An antibody Fv against a DUF4406 domain-containing protein, one mutation step at a time

What is the starting design, and how does it sit? It is an antibody Fv, a heavy chain variable domain (HC) paired with a light chain variable domain (LC), aimed at a DUF4406 domain-containing protein. Residues are numbered sequentially along each chain as shown, not by an antibody scheme.

Target: MRIYISGKMTGLDKKEYVGKFNAAEKRLRGEGYEVINPVTVDAYGLDYEKSMAIDLILLESCDGIYMLDNWKESKGARIERNHAMSMGIIILYENQPVFQKFTDSIRSVTEKITEVAGI

Starting design, HC then LC: VH: QVQLVESGPEMRKPGESLKISCKTSGYTTTFSSSAWVRQLPGKGLQWMGIISFRTGVARYHPSVQGHVTMSTDSSLTTAYLQWSSLKASDTGIYYCARLELILSETRFRESWGQGTLVTVSS VL: DIQLTQSPDSLAVSLGERATINCKSSQSLADPYYDFNYLAWYQHKSGQPPKLLFFWGSIRDSGVSDRFSGSGSGTDFTLTIDNLQAEDVALYYCQHTWGVRKNFGQGTKLEIK

The two are predicted to dock like this:
Amino acid sequence: MRIYISGKMTGLDKKEYVGKFNAAEKRLRGEGYEVINPVTVDAYGLDYEKSMAIDLILLESCDGIYMLDNWKESKGARIERNHAMSMGIIILYENQPVFQKFTDSIRSVTEKITEVAGI
Amino acid sequence: QVQLVESGPEMRKPGESLKISCKTSGYTTTFSSSAWVRQLPGKGLQWMGIISFRTGVARYHPSVQGHVTMSTDSSLTTAYLQWSSLKASDTGIYYCARLELILSETRFRESWGQGTLVTVSS
Amino acid sequence: DIQLTQSPDSLAVSLGERATINCKSSQSLADPYYDFNYLAWYQHKSGQPPKLLFFWGSIRDSGVSDRFSGSGSGTDFTLTIDNLQAEDVALYYCQHTWGVRKNFGQGTKLEIK
């Protein structure tokens, strides 16, 4: 089960958004998920279009997307959420009690992906 | 504007294989995906699944998982829907849709093919 | 699994009048914090592919006439067609857009009276 973290980077201090993304990663790994944290892509200092291209490819490898509270303030995060919705990737939100509500859907998708891939 | 052209009508017997296609003409982006929707006789629309052109990642509705396979060509212009063993209950009209992610507008554009009639009977 | 039930199954409405189609979901489609719903509306005319009318509950797709409106939230949604035209004769479907089980409702047939 792999989850992509999505949220605001542009307009925030680097220490702030790195802290928020890394805290979310720690929480999700503590719940037993594999995590794609785009902070590592951001560290290469690529322009917006190149970063979005890489991030969308990484997102497509995931079963879920985890939206940080500030996602509405980020054009990149809104794009990622819309793409996840169209691809059938489960949308999760930070600090939502409904995270448990969607857990069964994430497990079901992961079981089917594992079966197709022959793992 | 993007145009989607699906392959022509098909007639098959139960147990036969079939691969139908949906070809995109016109300009497309690299962040597009293709969805398949069918209409079975006497029934409404049924969403079957979606495939990413960029990665080839496919996600299926459970009702068709393991029965159909989605794929794309190497030029990323054609999506395919394939059966290794057709059933009579597969008779219907199969529509493809292409969803294009529009980065400047934070939304997608949806285009549809004309439909492929698949008839499976003895 | 989320089930969608449309009502009525069919209706006939006079030209220039208002048609109303309802969709009920077995589970809430509302986002708990943000103002959108995991619901779309489609029009399907005989001999044509499906056409997207609304996504995220009530957001009109490009090129859809302002005679159409989508409303509702949570479990109850409504498609309204004002000033009905002959070209509006079609099947209408709601669809949930959450996850891979993007089920359609059973459809509603709209005819001119």

In the model, HC covers a helical face of the target. HC F31 rests against target A53 and L56, HC S52 hydrogen-bonds to target E60, and HC L101 nestles among target L56, I79 and H83. LC covers the neighbouring surface: LC D31 meets target Y93, LC F36 lies on target R81 and M85, and LC W56 lies on target N82 and M85. Structures and outcomes alike are computed, not measured: each verdict reflects how a structure prediction model rates the variant's interface. The baseline is the best design so far, and each step is judged against it.

Hypothetically, would LC Y38F make this binder worse at binding the target or better? Better, by prediction, so F38 joins the baseline. Y38 sits in CDR-L1 against target M85, and F38 keeps that contact. The mutation removes only a hydroxyl, and a purely nonpolar ring probably suits methionine better. Elsewhere, HC L103 loses its contact with target I79.

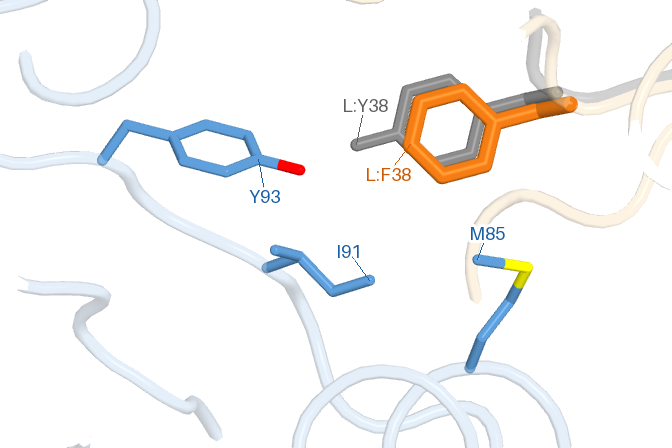
LC Y38F in close-up, with the old side chain gray, the new one orange and target residues M85, I91 and Y93 blue. Only one of the repeated predictions is pictured each time, with dashes for its possible hydrogen bonds; the text follows the consensus of the predictions, so the two can differ.

Tighter or looser binding after LC F36S? Much tighter, the model predicts, and S36 is carried forward. F36, also in CDR-L1, lies across target R81 and M85. S36 gives up that broad contact and hydrogen-bonds to R81 instead. A small polar residue may simply suit a charged arginine better than a greasy ring does. HC I50 also gains target S86 and HC L103 gains target M52, while LC F38 loses target M85.

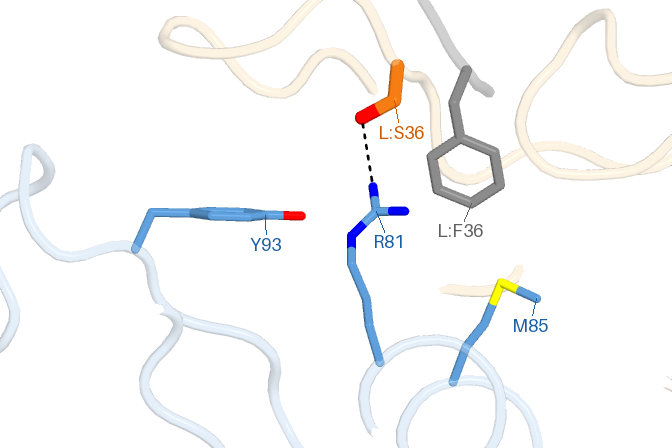
LC F36S in close-up, with target residues R81, M85 and Y93.

How would you characterise the impact of LC V100N on the bound state? It is predicted to be essentially unaltered, and the baseline keeps V100. This CDR-L3 valine touches only target G88, and N100 grazes the same glycine more lightly. With so little contact there to begin with, there is probably little to lose.

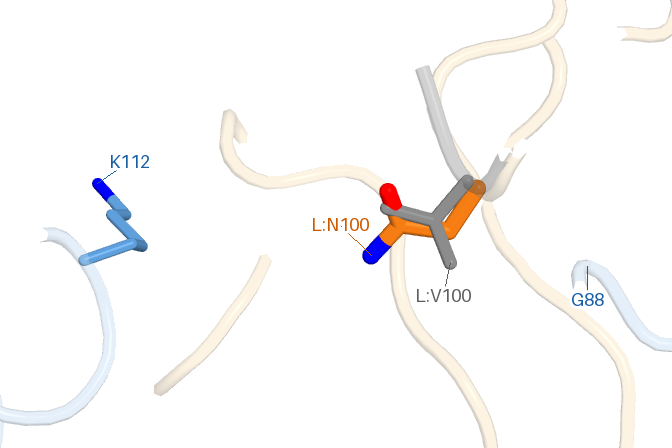
LC V100N in close-up, with target residues G88 and K112.

What is the expected affinity change for the variant carrying both HC R59I and HC F108M? A large decrease, so neither mutation is kept. In the baseline, the R59 side chain in CDR-H2 hydrogen-bonds to the backbone of target E60 and C62 and lies against G88 and I89. I59 holds none of this, plausibly because its side chain cannot hydrogen-bond. F108, in CDR-H3, has only light contact with target N82, M85 and S86, and M108 has none that lasts. The binder also settles differently: HC R54 gains a salt bridge with target E60, but HC I50 and HC S52 lose their contacts. The pair alone cannot say which mutation does the harm.

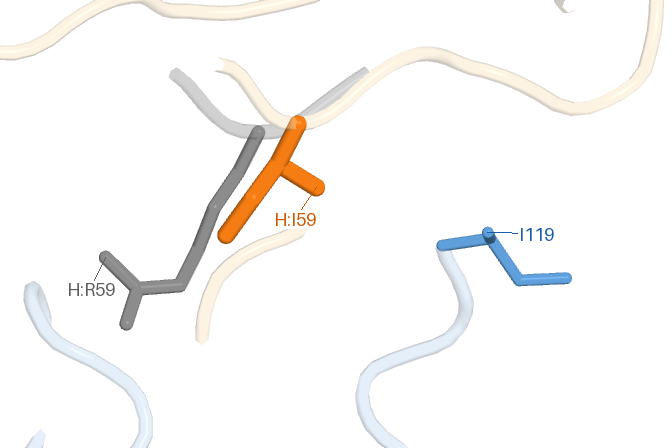
HC R59I in close-up, with the old binder laid onto the new pose and target residue I119 drawn.

Judge the variant with HC F31M and LC Y34M: does binding to the target drop? No, it is predicted to hold steady, and the baseline stays as it was. In CDR-H1, M31 keeps F31's contacts with target A53 and L56 and adds M52. In CDR-L1, Y34 has no lasting contact in the baseline, whereas M34 reaches target W71, K72 and R78. Methionine is also large and nonpolar, so it can probably stand in for phenylalanine at 31. The binder moves somewhat, and HC R59 trades the backbone of target E60 for that of M87. The separate effects of the two mutations remain unknown.

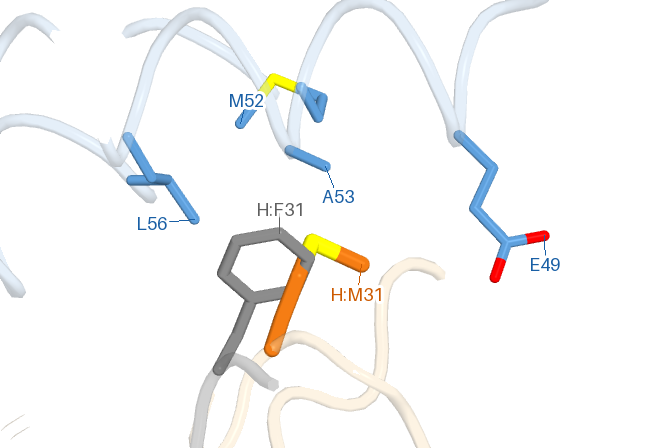
HC F31M in close-up, with target residues E49, M52, A53 and L56.

Does HC R59L reduce the binder's affinity for the target? Yes, it is predicted to reduce it sharply, and R59 stays. This time the position is tested alone. The arginine's hydrogen bonds to the backbone of target E60 and C62 have no replacement, and the model no longer settles on a reliable placement for the binder. The likely reason is that leucine, though bulky, offers no polar group to this spot.

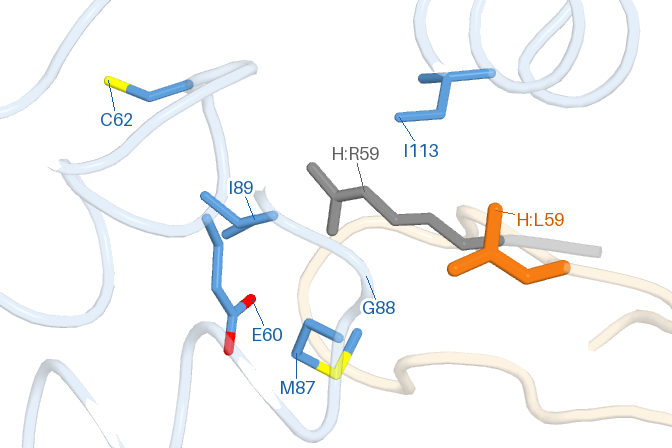
HC R59L in close-up, with target residues including E60, C62, M87, G88 and I89.

Hypothetically, would HC S52Y together with LC Y33D make this binder worse at binding the target or better? Far worse, by prediction, and both are dropped. S52, in CDR-H2, hydrogen-bonds to target E60 and touches M87. Y33, in CDR-L1, has its side chain hydrogen-bonded to the backbone of target N95 and lies against N95 and Q96. With both changed, no trustworthy interface is predicted, so there are no new contacts to compare. A bulky ring replacing a small serine, or a negative charge replacing an aromatic ring, could be to blame; the step does not separate them.

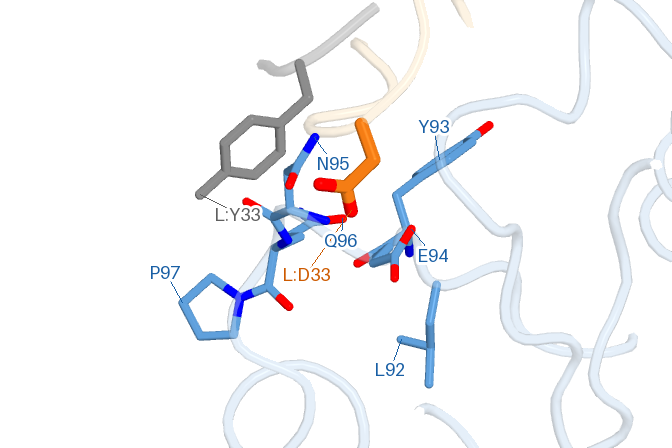
LC Y33D in close-up, with the variant laid onto the earlier design's pose and target residues including Y93, N95, Q96 and P97.

Tighter or looser binding after HC R59N and LC F55L? Neither, really, according to the prediction, and the baseline is unchanged. N59 loses the arginine's contacts with target E60, C62, G88 and I89, but its side chain hydrogen-bonds to the backbone of M87. Being polar, asparagine can probably keep a useful bond where leucine cannot. F55, a framework residue, only brushes target M85, and L55 does the same.

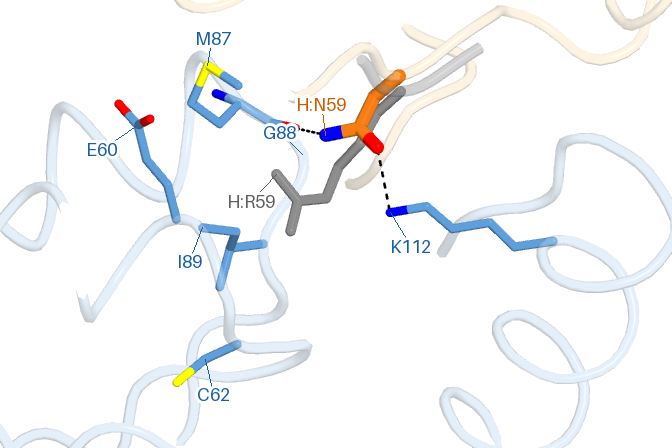
HC R59N in close-up, with target residues including E60, C62, M87, G88 and I89.

How would you characterise the impact of HC F31V on the bound state? It is predicted to be strongly destabilised, so F31 remains. The local contacts do not explain this, since V31 still touches target A53 and L56. The binder does shift, though, with HC I50 losing target S86 and HC S52 losing M87. One possibility is that valine is too small to fill the space that phenylalanine fills.

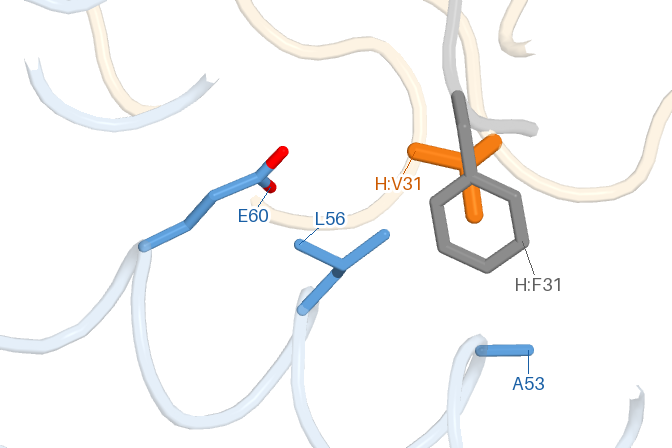
HC F31V in close-up, with target residues A53, L56 and E60.

What is the expected affinity change for the HC L101Y variant? A decrease, and L101 is retained. This CDR-H3 leucine sits among target L56, I79 and H83, while Y101 keeps only I79. Tyrosine's larger ring and polar hydroxyl probably fit this mostly nonpolar spot less well. HC S52 also loses target M87, and HC R59 loses G88.

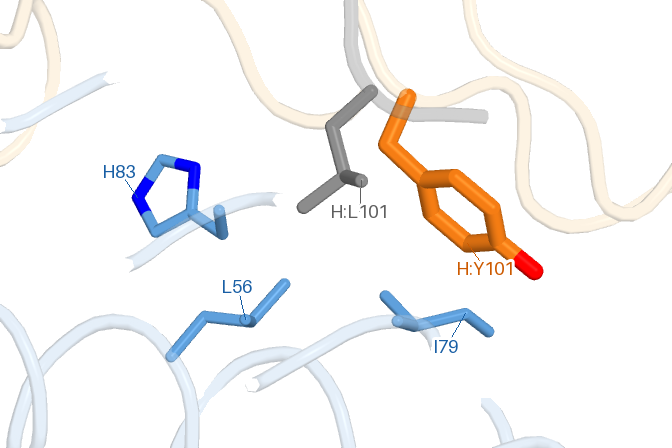
HC L101Y in close-up, with target residues L56, I79 and H83.

Judge the LC W56I variant: does binding to the target drop? No, it is predicted to hold steady, and the baseline keeps W56. That is surprising from the contacts alone. W56, in CDR-L2, rests against target R81, M85 and I91 and hydrogen-bonds to N82, whereas I56 makes only faint contact with R81, N82 and M85. LC F38 regains target M85, which may offset part of the loss.

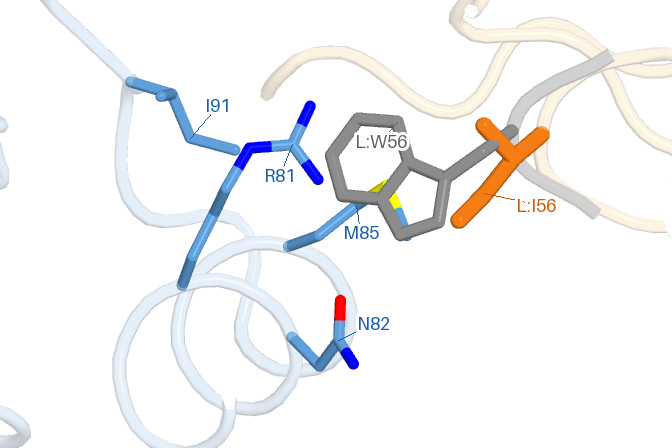
LC W56I in close-up, with target residues R81, N82, M85 and I91.

Do HC I50Y and LC W56G together reduce the binder's affinity for the target? Yes, the prediction is that they reduce it, and neither is adopted. I50, in CDR-H2, touches target S86 and M87, and Y50 keeps only M87. G56 has no side chain and reaches nothing. The binder moves too, and HC R59 swaps the backbone of target E60 and C62 for that of M87. Since W56I is tolerated, I50Y may carry much of the cost, but glycine is a more drastic change than isoleucine, so this stays open.

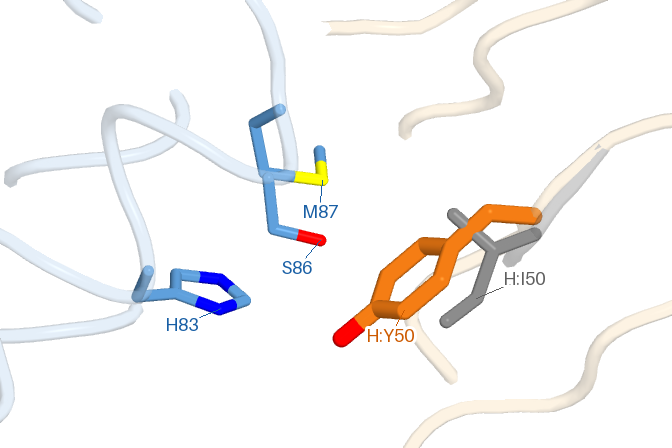
HC I50Y in close-up, with the old binder laid onto the new pose and target residues H83, S86 and M87.

Hypothetically, would HC F31Q plus HC R59Y make this binder worse at binding the target or better? Far worse, by prediction, and the baseline stands. Q31 keeps target A53 but loses L56, perhaps because a polar side chain suits these nonpolar neighbours poorly. Y59 hydrogen-bonds through its side chain to the backbone of target M87 and touches G88, yet the variant still fails to compete. HC L101 loses target L56 as the binder shifts. Which mutation matters more is unresolved.

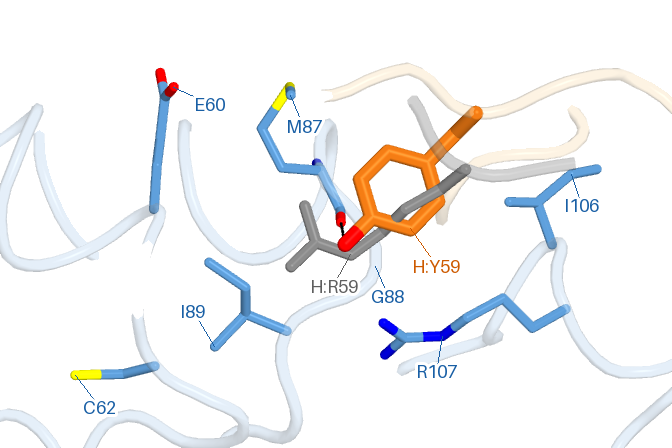
HC R59Y in close-up, with target residues including E60, C62, M87, G88 and I89.

Tighter or looser binding after HC V57I and HC L101I? Tighter, the model predicts, and both become part of the baseline. V57, in CDR-H2, only skims target E60 and M87, while the slightly larger I57 makes firm contact with E60. I101 keeps target L56 and H83 but gives up I79, which HC T106 now touches. Isoleucine probably works at 101 because it stays nonpolar and close to leucine in size. The gain belongs to the pair, as neither is tested alone.

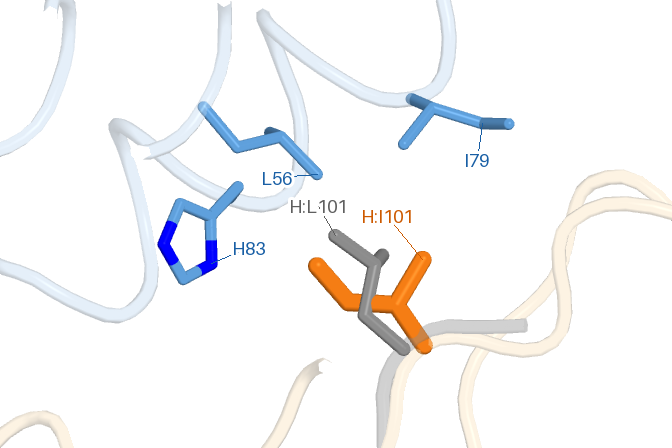
HC L101I in close-up, with target residues L56, I79 and H83.

Which design is best overall? It is the one carrying LC Y38F, LC F36S, HC V57I and HC L101I, predicted to be far better than the start.

Final design, HC then LC: VH: QVQLVESGPEMRKPGESLKISCKTSGYTTTFSSSAWVRQLPGKGLQWMGIISFRTGIARYHPSVQGHVTMSTDSSLTTAYLQWSSLKASDTGIYYCARLEIILSETRFRESWGQGTLVTVSS VL: DIQLTQSPDSLAVSLGERATINCKSSQSLADPYYDSNFLAWYQHKSGQPPKLLFFWGSIRDSGVSDRFSGSGSGTDFTLTIDNLQAEDVALYYCQHTWGVRKNFGQGTKLEIK

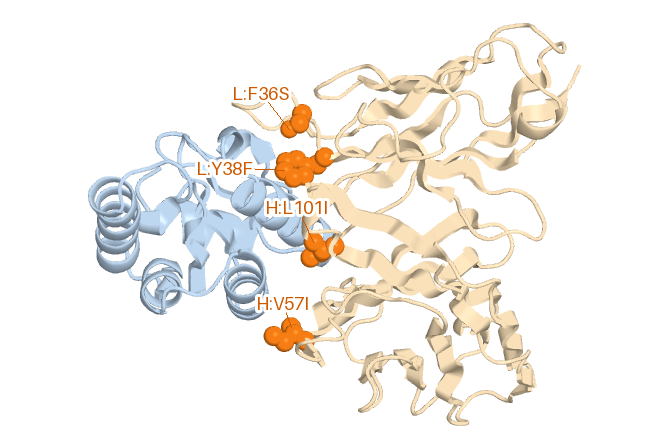
The whole final complex, with the target pale blue, the binder pale orange and the side chains that differ from the start shown as orange spheres.

What, then, does this target want from a binder? The predictions favor a large nonpolar side chain at HC 31, facing target A53 and L56: phenylalanine serves, methionine holds up in a paired test, and valine does not. At HC 59 they favor a side chain that can hydrogen-bond to the target's backbone. Arginine does this, asparagine seems acceptable, and leucine fails; tyrosine's failure came alongside F31Q, so a hydrogen bond may not be enough. HC 101 wants leucine or isoleucine near target L56 and H83, not tyrosine. On LC, a small polar serine at 36 suits target R81, and phenylalanine is preferred to tyrosine at 38. LC 100 and LC 56 look more forgiving, though removing the side chain at 56 is risky. It also seems prudent to keep HC S52, HC I50 and LC Y33, although their replacements were only tried in pairs. Above all, avoid nonpolar residues at HC 59 and small ones at HC 31.